# A three-helix minibinder against the Rhizobium ISR1 protein A3

The binder covered a long helical stretch and the adjoining C-terminal tail of its target, the uncharacterized 10 kDa protein A3 of insertion element ISR1 from Rhizobium sp. Leucines, methionines and alanines ran along this surface between charged side chains, and the tail ended in a tryptophan. The 90-residue binder met it with all three helices.

Target sequence: MKRSRFTEEQIIGILREQEAGVATAEVCRRHGVSSATFYKWKAKFGGLDVSEARRLKALEDENARLKRMLADAMLDNVALKDLLGKKW

Starting binder: GLREELREVIRINEEFRPLIRAAIEDDDPDDIEAIRALVRAYLAFLRYAYRVLRRILRFLEEQGEPEGEDAIAIARRLIRRIRRQIRALQ

The two are predicted to dock like this:
């Protein structure tokens, strides 16, 4: 996955150009983004201000981090069952 | 006794597996409170499992029997791993 070239502030600004009446094709050309990328941004961030967009990103990052932590922290039952099977 | 507590550790961990898998596979990042709750619950369980394993290790070491050496090695390895896992989730 490519790293994003754009901050949330930049993305919101680009979306607002289109909302102010600039044609979508022209907004995309000006900023070097595909229309697919533009509509992905509009679906995700449309109607948000910069503060709200940054909060959404922070929540997504924390969610991903917590999932990785859970996956890495899962106890392996094989070793527990092996211990149970020993004489003691 | 201690064997029954170990069986309970295994049973509870088996119950957590599908919950954690489902949470990891969930594509809705907006339900972060559900993920946080699962982390807290699993952390509490890991602390219980740690205490059970520490008690088993102490019992085995006090017995001092040569036949207990395999179990001691397994328990020590599990305790080291669980301690790391607890730190990672705190």
């Amino acid at each position: 996955m490519k790293r994003s070239r754009f901050t949330e502030e930049q993305i919101i600004g680009i979306l607002r150009e289109q909302e102010a009446g600039v044609a979508t094709a022209e907004v995309c050309r000006r900023h070097g983004v595909s229309s697919a990328t533009f509509y992905k941004w509009k679906a995700k961030f449309g109607g948000l201000d910069v503060s709200e967009a940054r909060r959404l990103k922070a929540l997504e990052d924390e969610n991903a981090r917590l999932k990785r932590m859970l996956a890495d922290a899962m106890l392996d039952n094989v070793a527990l069952k092996d211990l149970l099977g020993k004489k003691w | 006794g201690l064997r029954e507590e170990l069986r309970e550790v295994i049973r509870i961990n088996e119950e957590f597996r599908p919950l954690i898998r489902a949470a990891i596979e969930d594509d809705d990042p907006d339900d972060i409170e559900a993920i946080r709750a699962l982390v807290r619950a699993y952390l509490a369980f890991l602390r219980y499992a740690y205490r059970v394993l520490r008690r088993i290790l102490r019992f085995l070491e006090e017995q001092g029997e040569p036949e207990g050496e395999d179990a001691i090695a397994i328990a020590r390895r599990l305790i080291r791993r669980i301690r790391r896992q607890i730190r990672a989730l705190q």

All structures and outcomes here came from computational prediction, and none was measured in an assay. Each mutant was made from the running best and compared with it.

## 1. Position 85

Arginine in place of Gln85, in the binder's third helix, slightly outperformed the starting design in silico. Glutamine had hydrogen-bonded to the backbone of target Ala73 and Met74. Arginine kept the bond and packing at Ala73 but let go of Met74, while binder Ile74 gained contact with target Ala79. These contacts did not clearly explain the gain. The mutant became the running best.

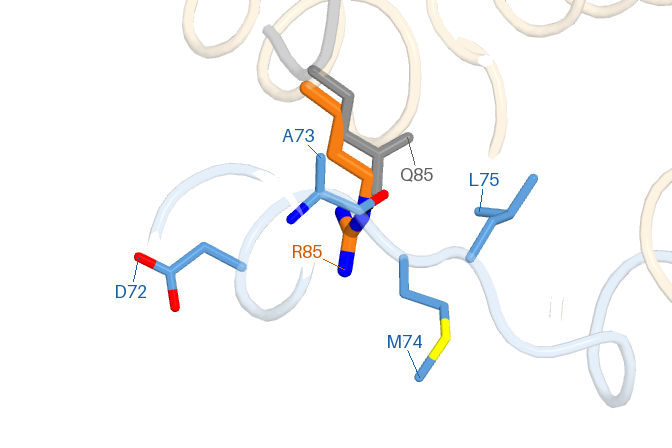
Arginine (orange) in place of Gln85 (gray), with target Asp72, Ala73, Met74 and Leu75 in blue. Here and below, any dashes link polar atoms that lie close in one sampled model; only those that persist from model to model count as bonds in the text.

## 2. Position 20

Phenylalanine in place of Ile20, in the first helix, was computed to be slightly unfavorable. The ring lay against target Leu70 and Met74, as isoleucine had. Nearby, binder Asn13 lost its packing against target Leu75 and binder Arg17 lost its hydrogen bond there, suggesting that the extra bulk disturbed its neighbors. The change was dropped.

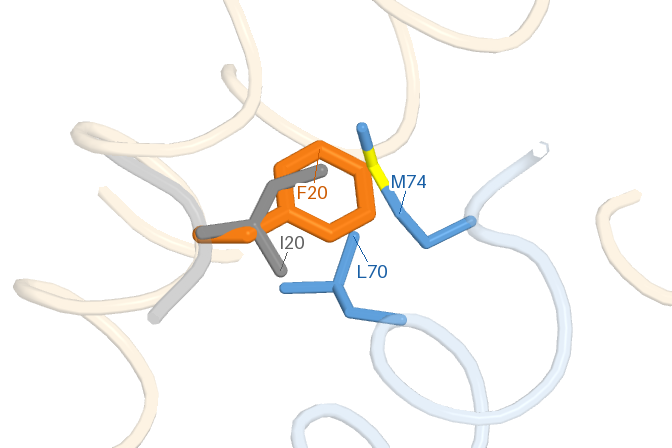
Phenylalanine in place of Ile20, beside target Leu70 and Met74.

## 3. Positions 27, 59 and 85

Leucine in place of Asp27, tyrosine in place of Phe59 and isoleucine in place of Arg85 were together computed to be neutral, and were not kept. In the binder's first loop, the Leu27 backbone formed a hydrogen bond to target Lys67. Tyrosine preserved the aromatic contact with target Trp88, and isoleucine still touched target Ala73, without arginine's hydrogen bond.

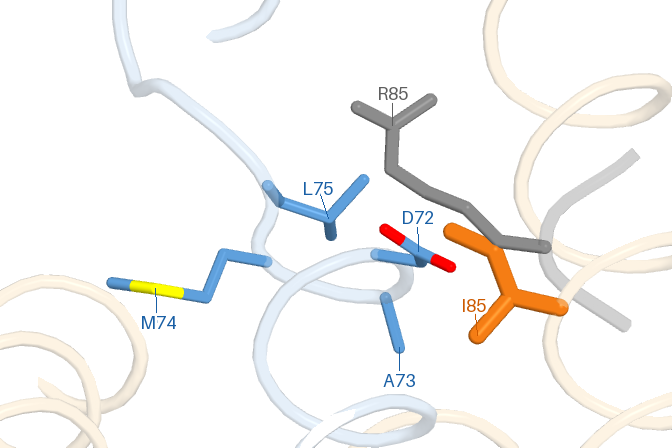
Isoleucine in place of Arg85, near target Asp72 through Leu75.

## 4. Position 88

Arginine in place of Ala88, near the binder's C-terminus, was expected neither to help nor to hurt. Alanine had only grazed target Met69, whereas arginine reached target Asp72 and hydrogen-bonded to its backbone. Even with a new salt bridge between binder Glu67 and target Lys87, the mutant did not displace the running best.

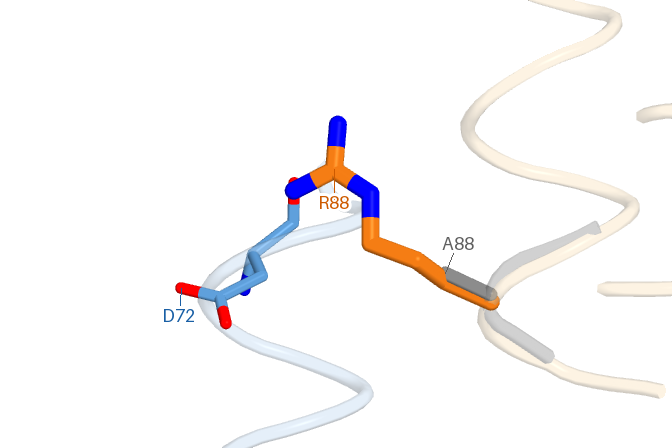
Arginine in place of Ala88, with target Asp72.

## 5. Positions 13, 27 and 71

Serine in place of Asn13, tryptophan in place of Asp27 and tyrosine in place of Ala71 roughly matched the running best in silico. Serine retained a hydrogen bond to target Asn77 but gave up target Leu75, and tryptophan hardly reached target Lys67. Tyrosine added target Trp88 to alanine's contact with Lys86. Gains and losses may have cancelled, and nothing was carried forward.

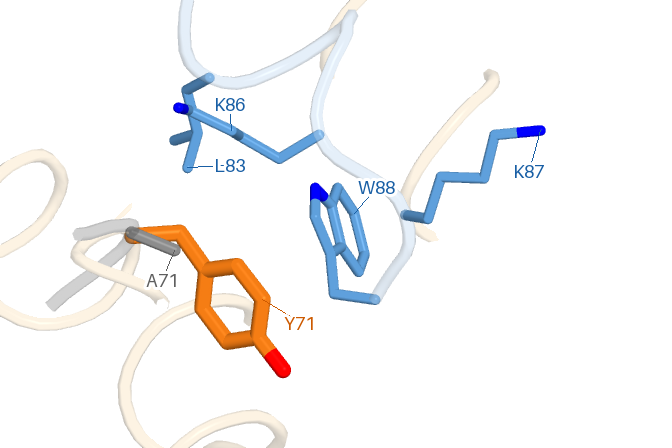
Tyrosine in place of Ala71, beside target Leu83, Lys86, Lys87 and Trp88.

## 6. Position 39

Isoleucine in place of Val39, in the second helix, made no appreciable computed difference. Valine had touched target Leu70, and the longer side chain also reached Leu66. Elsewhere, binder Glu14 lost its salt bridge to target Lys81, possibly offsetting the added packing. Valine stayed.

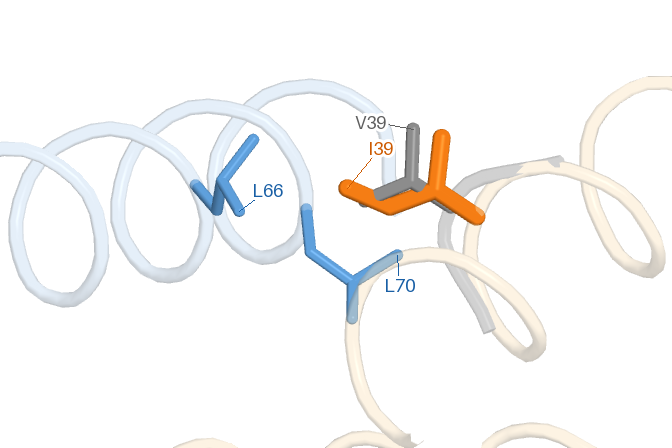
Isoleucine in place of Val39, with target Leu66 and Leu70.

## 7. Position 9

Tyrosine in place of Val9, in the first helix, was expected to hurt and was discarded. Both side chains rested on target Leu80, but binder Ile10, Asn13 and Glu14 lost their packing or salt bridge with target Leu84, Leu75 and Lys81, respectively. The large ring probably crowded a closely fitted stretch.

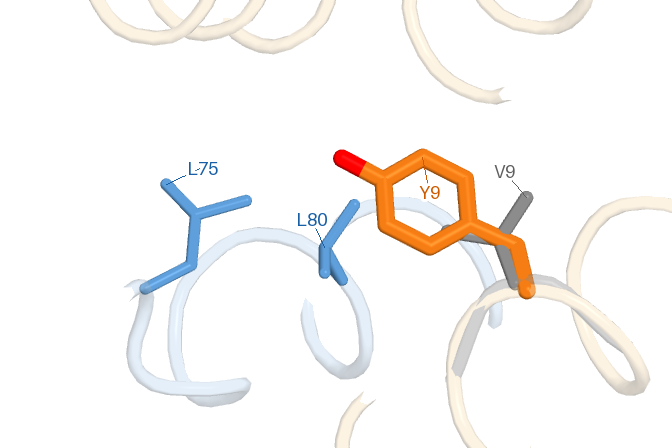
Tyrosine in place of Val9, near target Leu75 and Leu80.

## 8. Positions 6, 71 and 75

Aspartate in place of Leu6, tryptophan in place of Ala71 and methionine in place of Ala75 underperformed the running best in silico. Leucine had nestled against target Leu83 and Leu84, whereas aspartate scarcely met Leu84, and binder Arg3 lost its hold on the target's tail. From the third helix, tryptophan spanned target Lys86 through Trp88 and methionine reached target Leu83. A carboxylate facing leucines was the likeliest liability, although it was not tested alone.

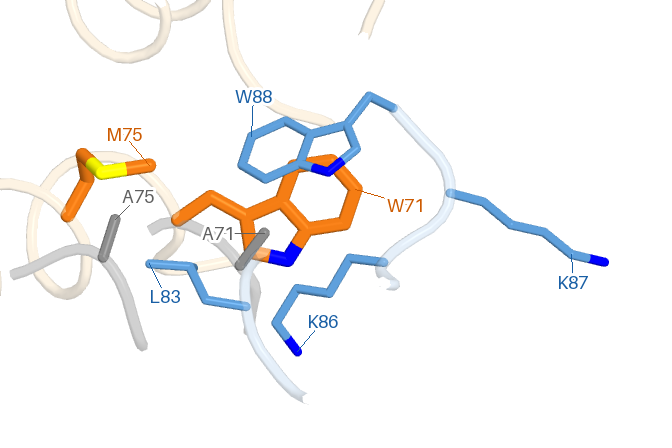
Tryptophan in place of Ala71 and methionine in place of Ala75, with target Leu83 and Lys86 through Trp88.

## 9. Positions 60, 88 and 89

Tyrosine in place of Leu60, methionine in place of Ala88 and tryptophan in place of Leu89 were expected to hurt slightly. Tyrosine traded packing on target Trp88 for a hydrogen bond to the Lys87 backbone, and binder Leu2 and Arg3 also lost contacts at that end. Methionine found no lasting partner, while tryptophan added target Leu70 to Met69 and Ala73. Loosening around the tail may have outweighed that addition.

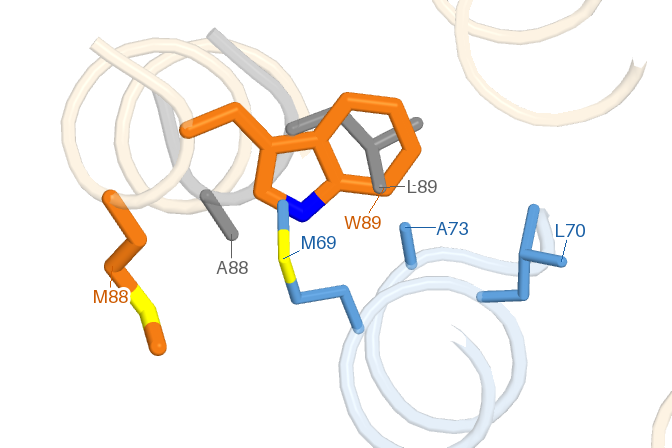
Tryptophan in place of Leu89 and methionine in place of Ala88, near target Met69, Leu70 and Ala73.

## 10. Position 6

Tryptophan in place of Leu6 was computed to be neutral and was not retained. It preserved the packing against target Leu83 and Leu84, and added packing and a backbone hydrogen bond at target Leu80, which binder Val9 no longer touched. Taken with mutant 8, this suggested that nonpolar character mattered more here than exact size.

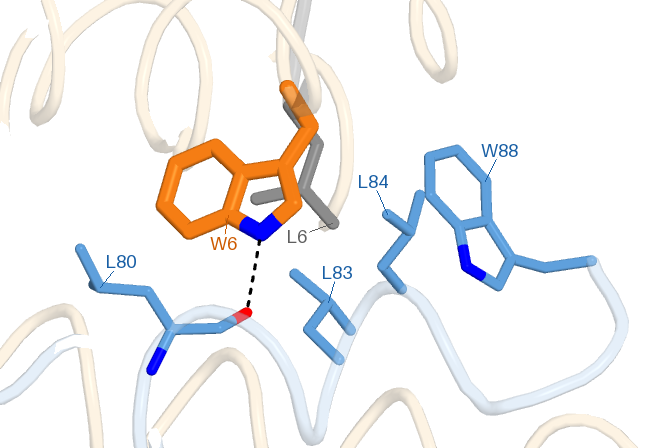
Tryptophan in place of Leu6, among target Leu80, Leu83, Leu84 and Trp88.

## 11. Positions 2, 39 and 42

The combination of phenylalanine in place of Leu2, isoleucine in place of Val39 and lysine in place of Tyr42 was computed to be unfavorable. Phenylalanine stayed on target Trp88, and the isoleucine had been neutral alone. Suspicion therefore fell on the lysine in the second helix, which reproduced neither tyrosine's packing on target Met74 nor its hydrogen bond to the Leu75 backbone.

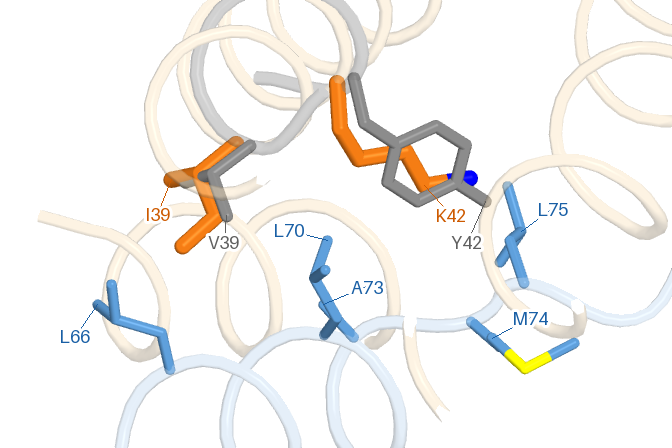
Isoleucine in place of Val39 and lysine in place of Tyr42, with target Leu66, Leu70 and Ala73 through Leu75.

## 12. Position 21

With isoleucine in place of Arg21, the binder performed about the same in silico. This first-helix arginine had merely brushed target Met74, and isoleucine made no persistent contact, so there was apparently little to lose. Arginine remained.

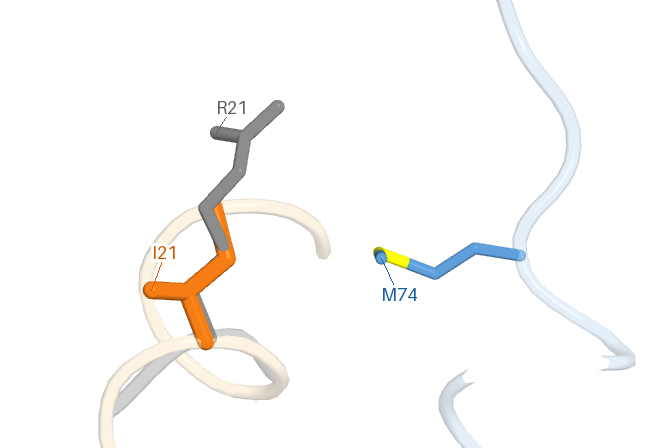
Isoleucine in place of Arg21, near target Met74.

## 13. Positions 53, 71 and 81

Lysine in place of Leu53, isoleucine in place of Ala71 and methionine in place of Arg81 were expected to hurt. Each gained a target contact: lysine with Leu83, isoleucine with Trp88 and methionine with Leu75. However, binder Val9 left target Leu80, and binder Ile74 left target Ala79 and Asp82. Lysine also brought a charge against target Leu80 where leucine had been, a plausible cost that this mutant could not isolate.

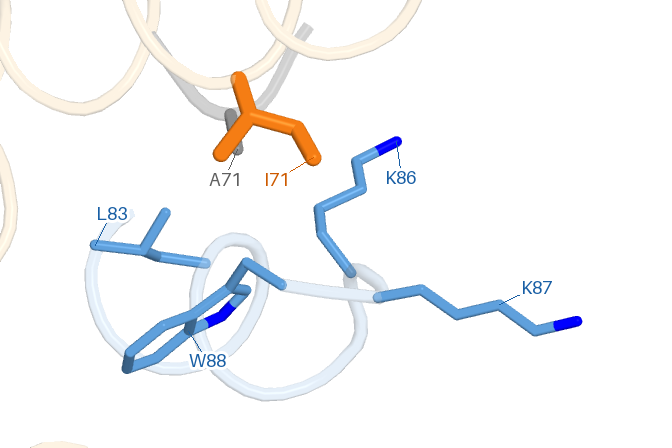
Isoleucine in place of Ala71, beside target Leu83, Lys86, Lys87 and Trp88.

## 14. Positions 17, 20 and 27

Isoleucine in place of Arg17, phenylalanine in place of Ile20 and leucine in place of Asp27 outperformed the running best in silico, and all were carried forward. Arginine had touched target Met74 and Asp76 and bonded to the Leu75 backbone. Isoleucine instead covered target Leu70, Ala73 and Met74, while phenylalanine, a turn along the helix, lay on target Met69, Leu70 and Ala73. Leucine, like the aspartate before it, had no stable contact.

Binder Asn13 switched its hydrogen bonding from target Leu75 and Asn77 to the Ala73 backbone, suggesting that the helices had shifted against each other. Since phenylalanine alone had been slightly unfavorable, the changes may have cooperated to fit a nonpolar face to a nonpolar patch.

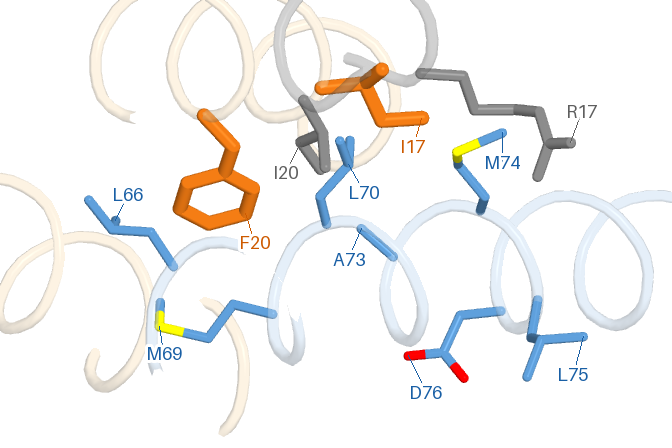
Isoleucine in place of Arg17 and phenylalanine in place of Ile20, with target residues including Met69, Leu70, Ala73 and Met74.

## 15. Positions 35, 39 and 43

Leucine in place of Ile35, threonine in place of Val39 and isoleucine in place of Leu43, all in the second helix, were computed to be slightly favorable. Leucine kept the contacts with target Glu62 and Leu66, threonine added target Arg65 to Met69, and position 43 stayed off the interface. Binder Leu27 now reached target Leu59 and Asn63, and binder Arg36 formed a salt bridge with target Glu62. The benefit may have come from this resettling. The mutant became the running best.

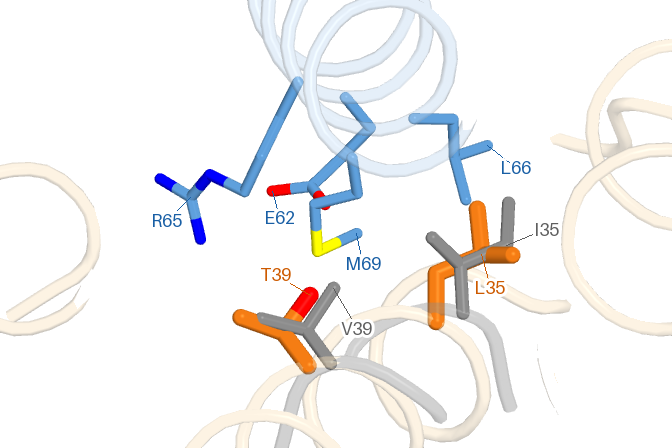
Threonine in place of Val39 and leucine in place of Ile35, with target Glu62, Arg65, Leu66 and Met69.

## 16. Positions 32, 77 and 85

Proline in place of Ile32, methionine in place of Arg77 and isoleucine in place of Arg85 left the prediction essentially unchanged, and were set aside. Proline gave up target Ala58, and methionine only skimmed target Ala79. Isoleucine still touched target Asp72 but could not form arginine's salt bridges to Asp72 and Asp76. New packing by binder Leu27 and a bridge from binder Glu25 to target Lys2 may have compensated.

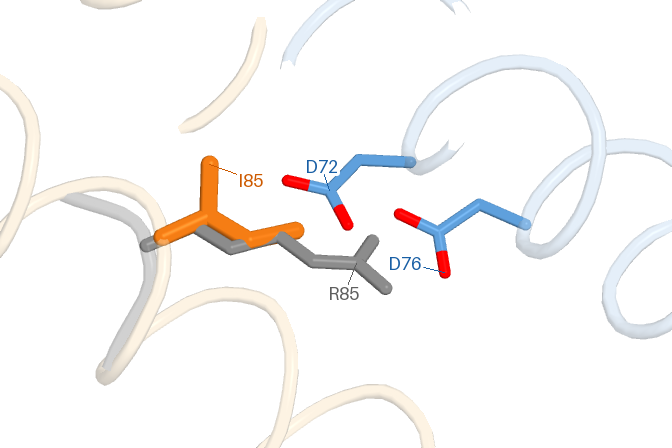
Isoleucine in place of Arg85, near target Asp72 and Asp76, with the old binder laid onto the new pose.

## 17. Positions 63, 85 and 88

Glutamate in place of Gln63, isoleucine in place of Arg85 and arginine in place of Ala88 were jointly neutral in silico, so the running best stood. Position 63 remained clear of the target. Isoleucine again removed the salt bridges at position 85, but binder Arg88 and Arg81 now paired with target Asp72, perhaps making up the loss. The new arginine also lay close to the like charge of target Arg68.

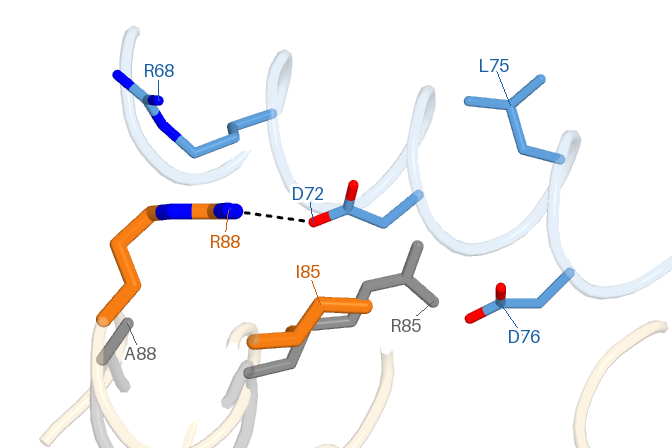
Isoleucine in place of Arg85 and arginine in place of Ala88, with target Arg68, Asp72, Leu75 and Asp76.

## The final design and the target's preferences

The best design overall was mutant 15, which far outperformed the starting binder in silico. It carried Arg85 from mutant 1, Ile17, Phe20 and Leu27 from mutant 14, and its own Leu35, Thr39 and Ile43.

Final binder: GLREELREVIRINEEFIPLFRAAIEDLDPDDIEALRALTRAYIAFLRYAYRVLRRILRFLEEQGEPEGEDAIAIARRLIRRIRRRIRALQ

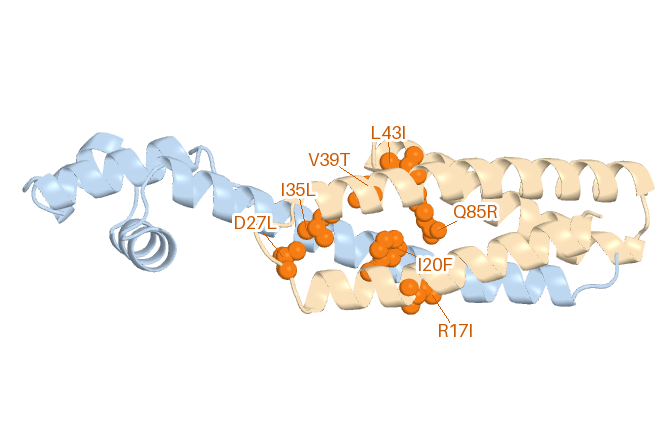
The final complex, with the target pale blue, the binder pale orange and the side chains that differ from the start as orange spheres.

The predictions favored nonpolar cover along the target helix. In the middle, binder Ile17 and Phe20 together covered target Met69, Leu70, Ala73 and Met74, with binder Ile24, Leu35 and Tyr42 extending the packing. Toward the tail, binder Leu6, Val9, Ile10, Leu53, Ile74 and Leu78 met target Leu80, Leu83 and Leu84, while binder Leu2, Ile56, Phe59 and Leu60 surrounded target Trp88. Position 6 tolerated a large ring, but position 9 did better with compact valine.

Polar contacts bordered this surface. Binder Arg3 and Asn13 bonded to the target backbone, and binder Glu14, Arg36, Arg81 and Arg85 met opposite charges, although Arg85 was replaceable alongside other changes.

The predictions disfavored mutants that put a charge at binder position 6, 42 or 53, or loosened the hold on the tail, though each carried several changes. No mutant with a larger side chain at position 71 or 88 came out ahead. An added contact was thus a poor guide by itself, and the predictions appeared to favor side chains that suited both the target patch and their neighbors on the binder.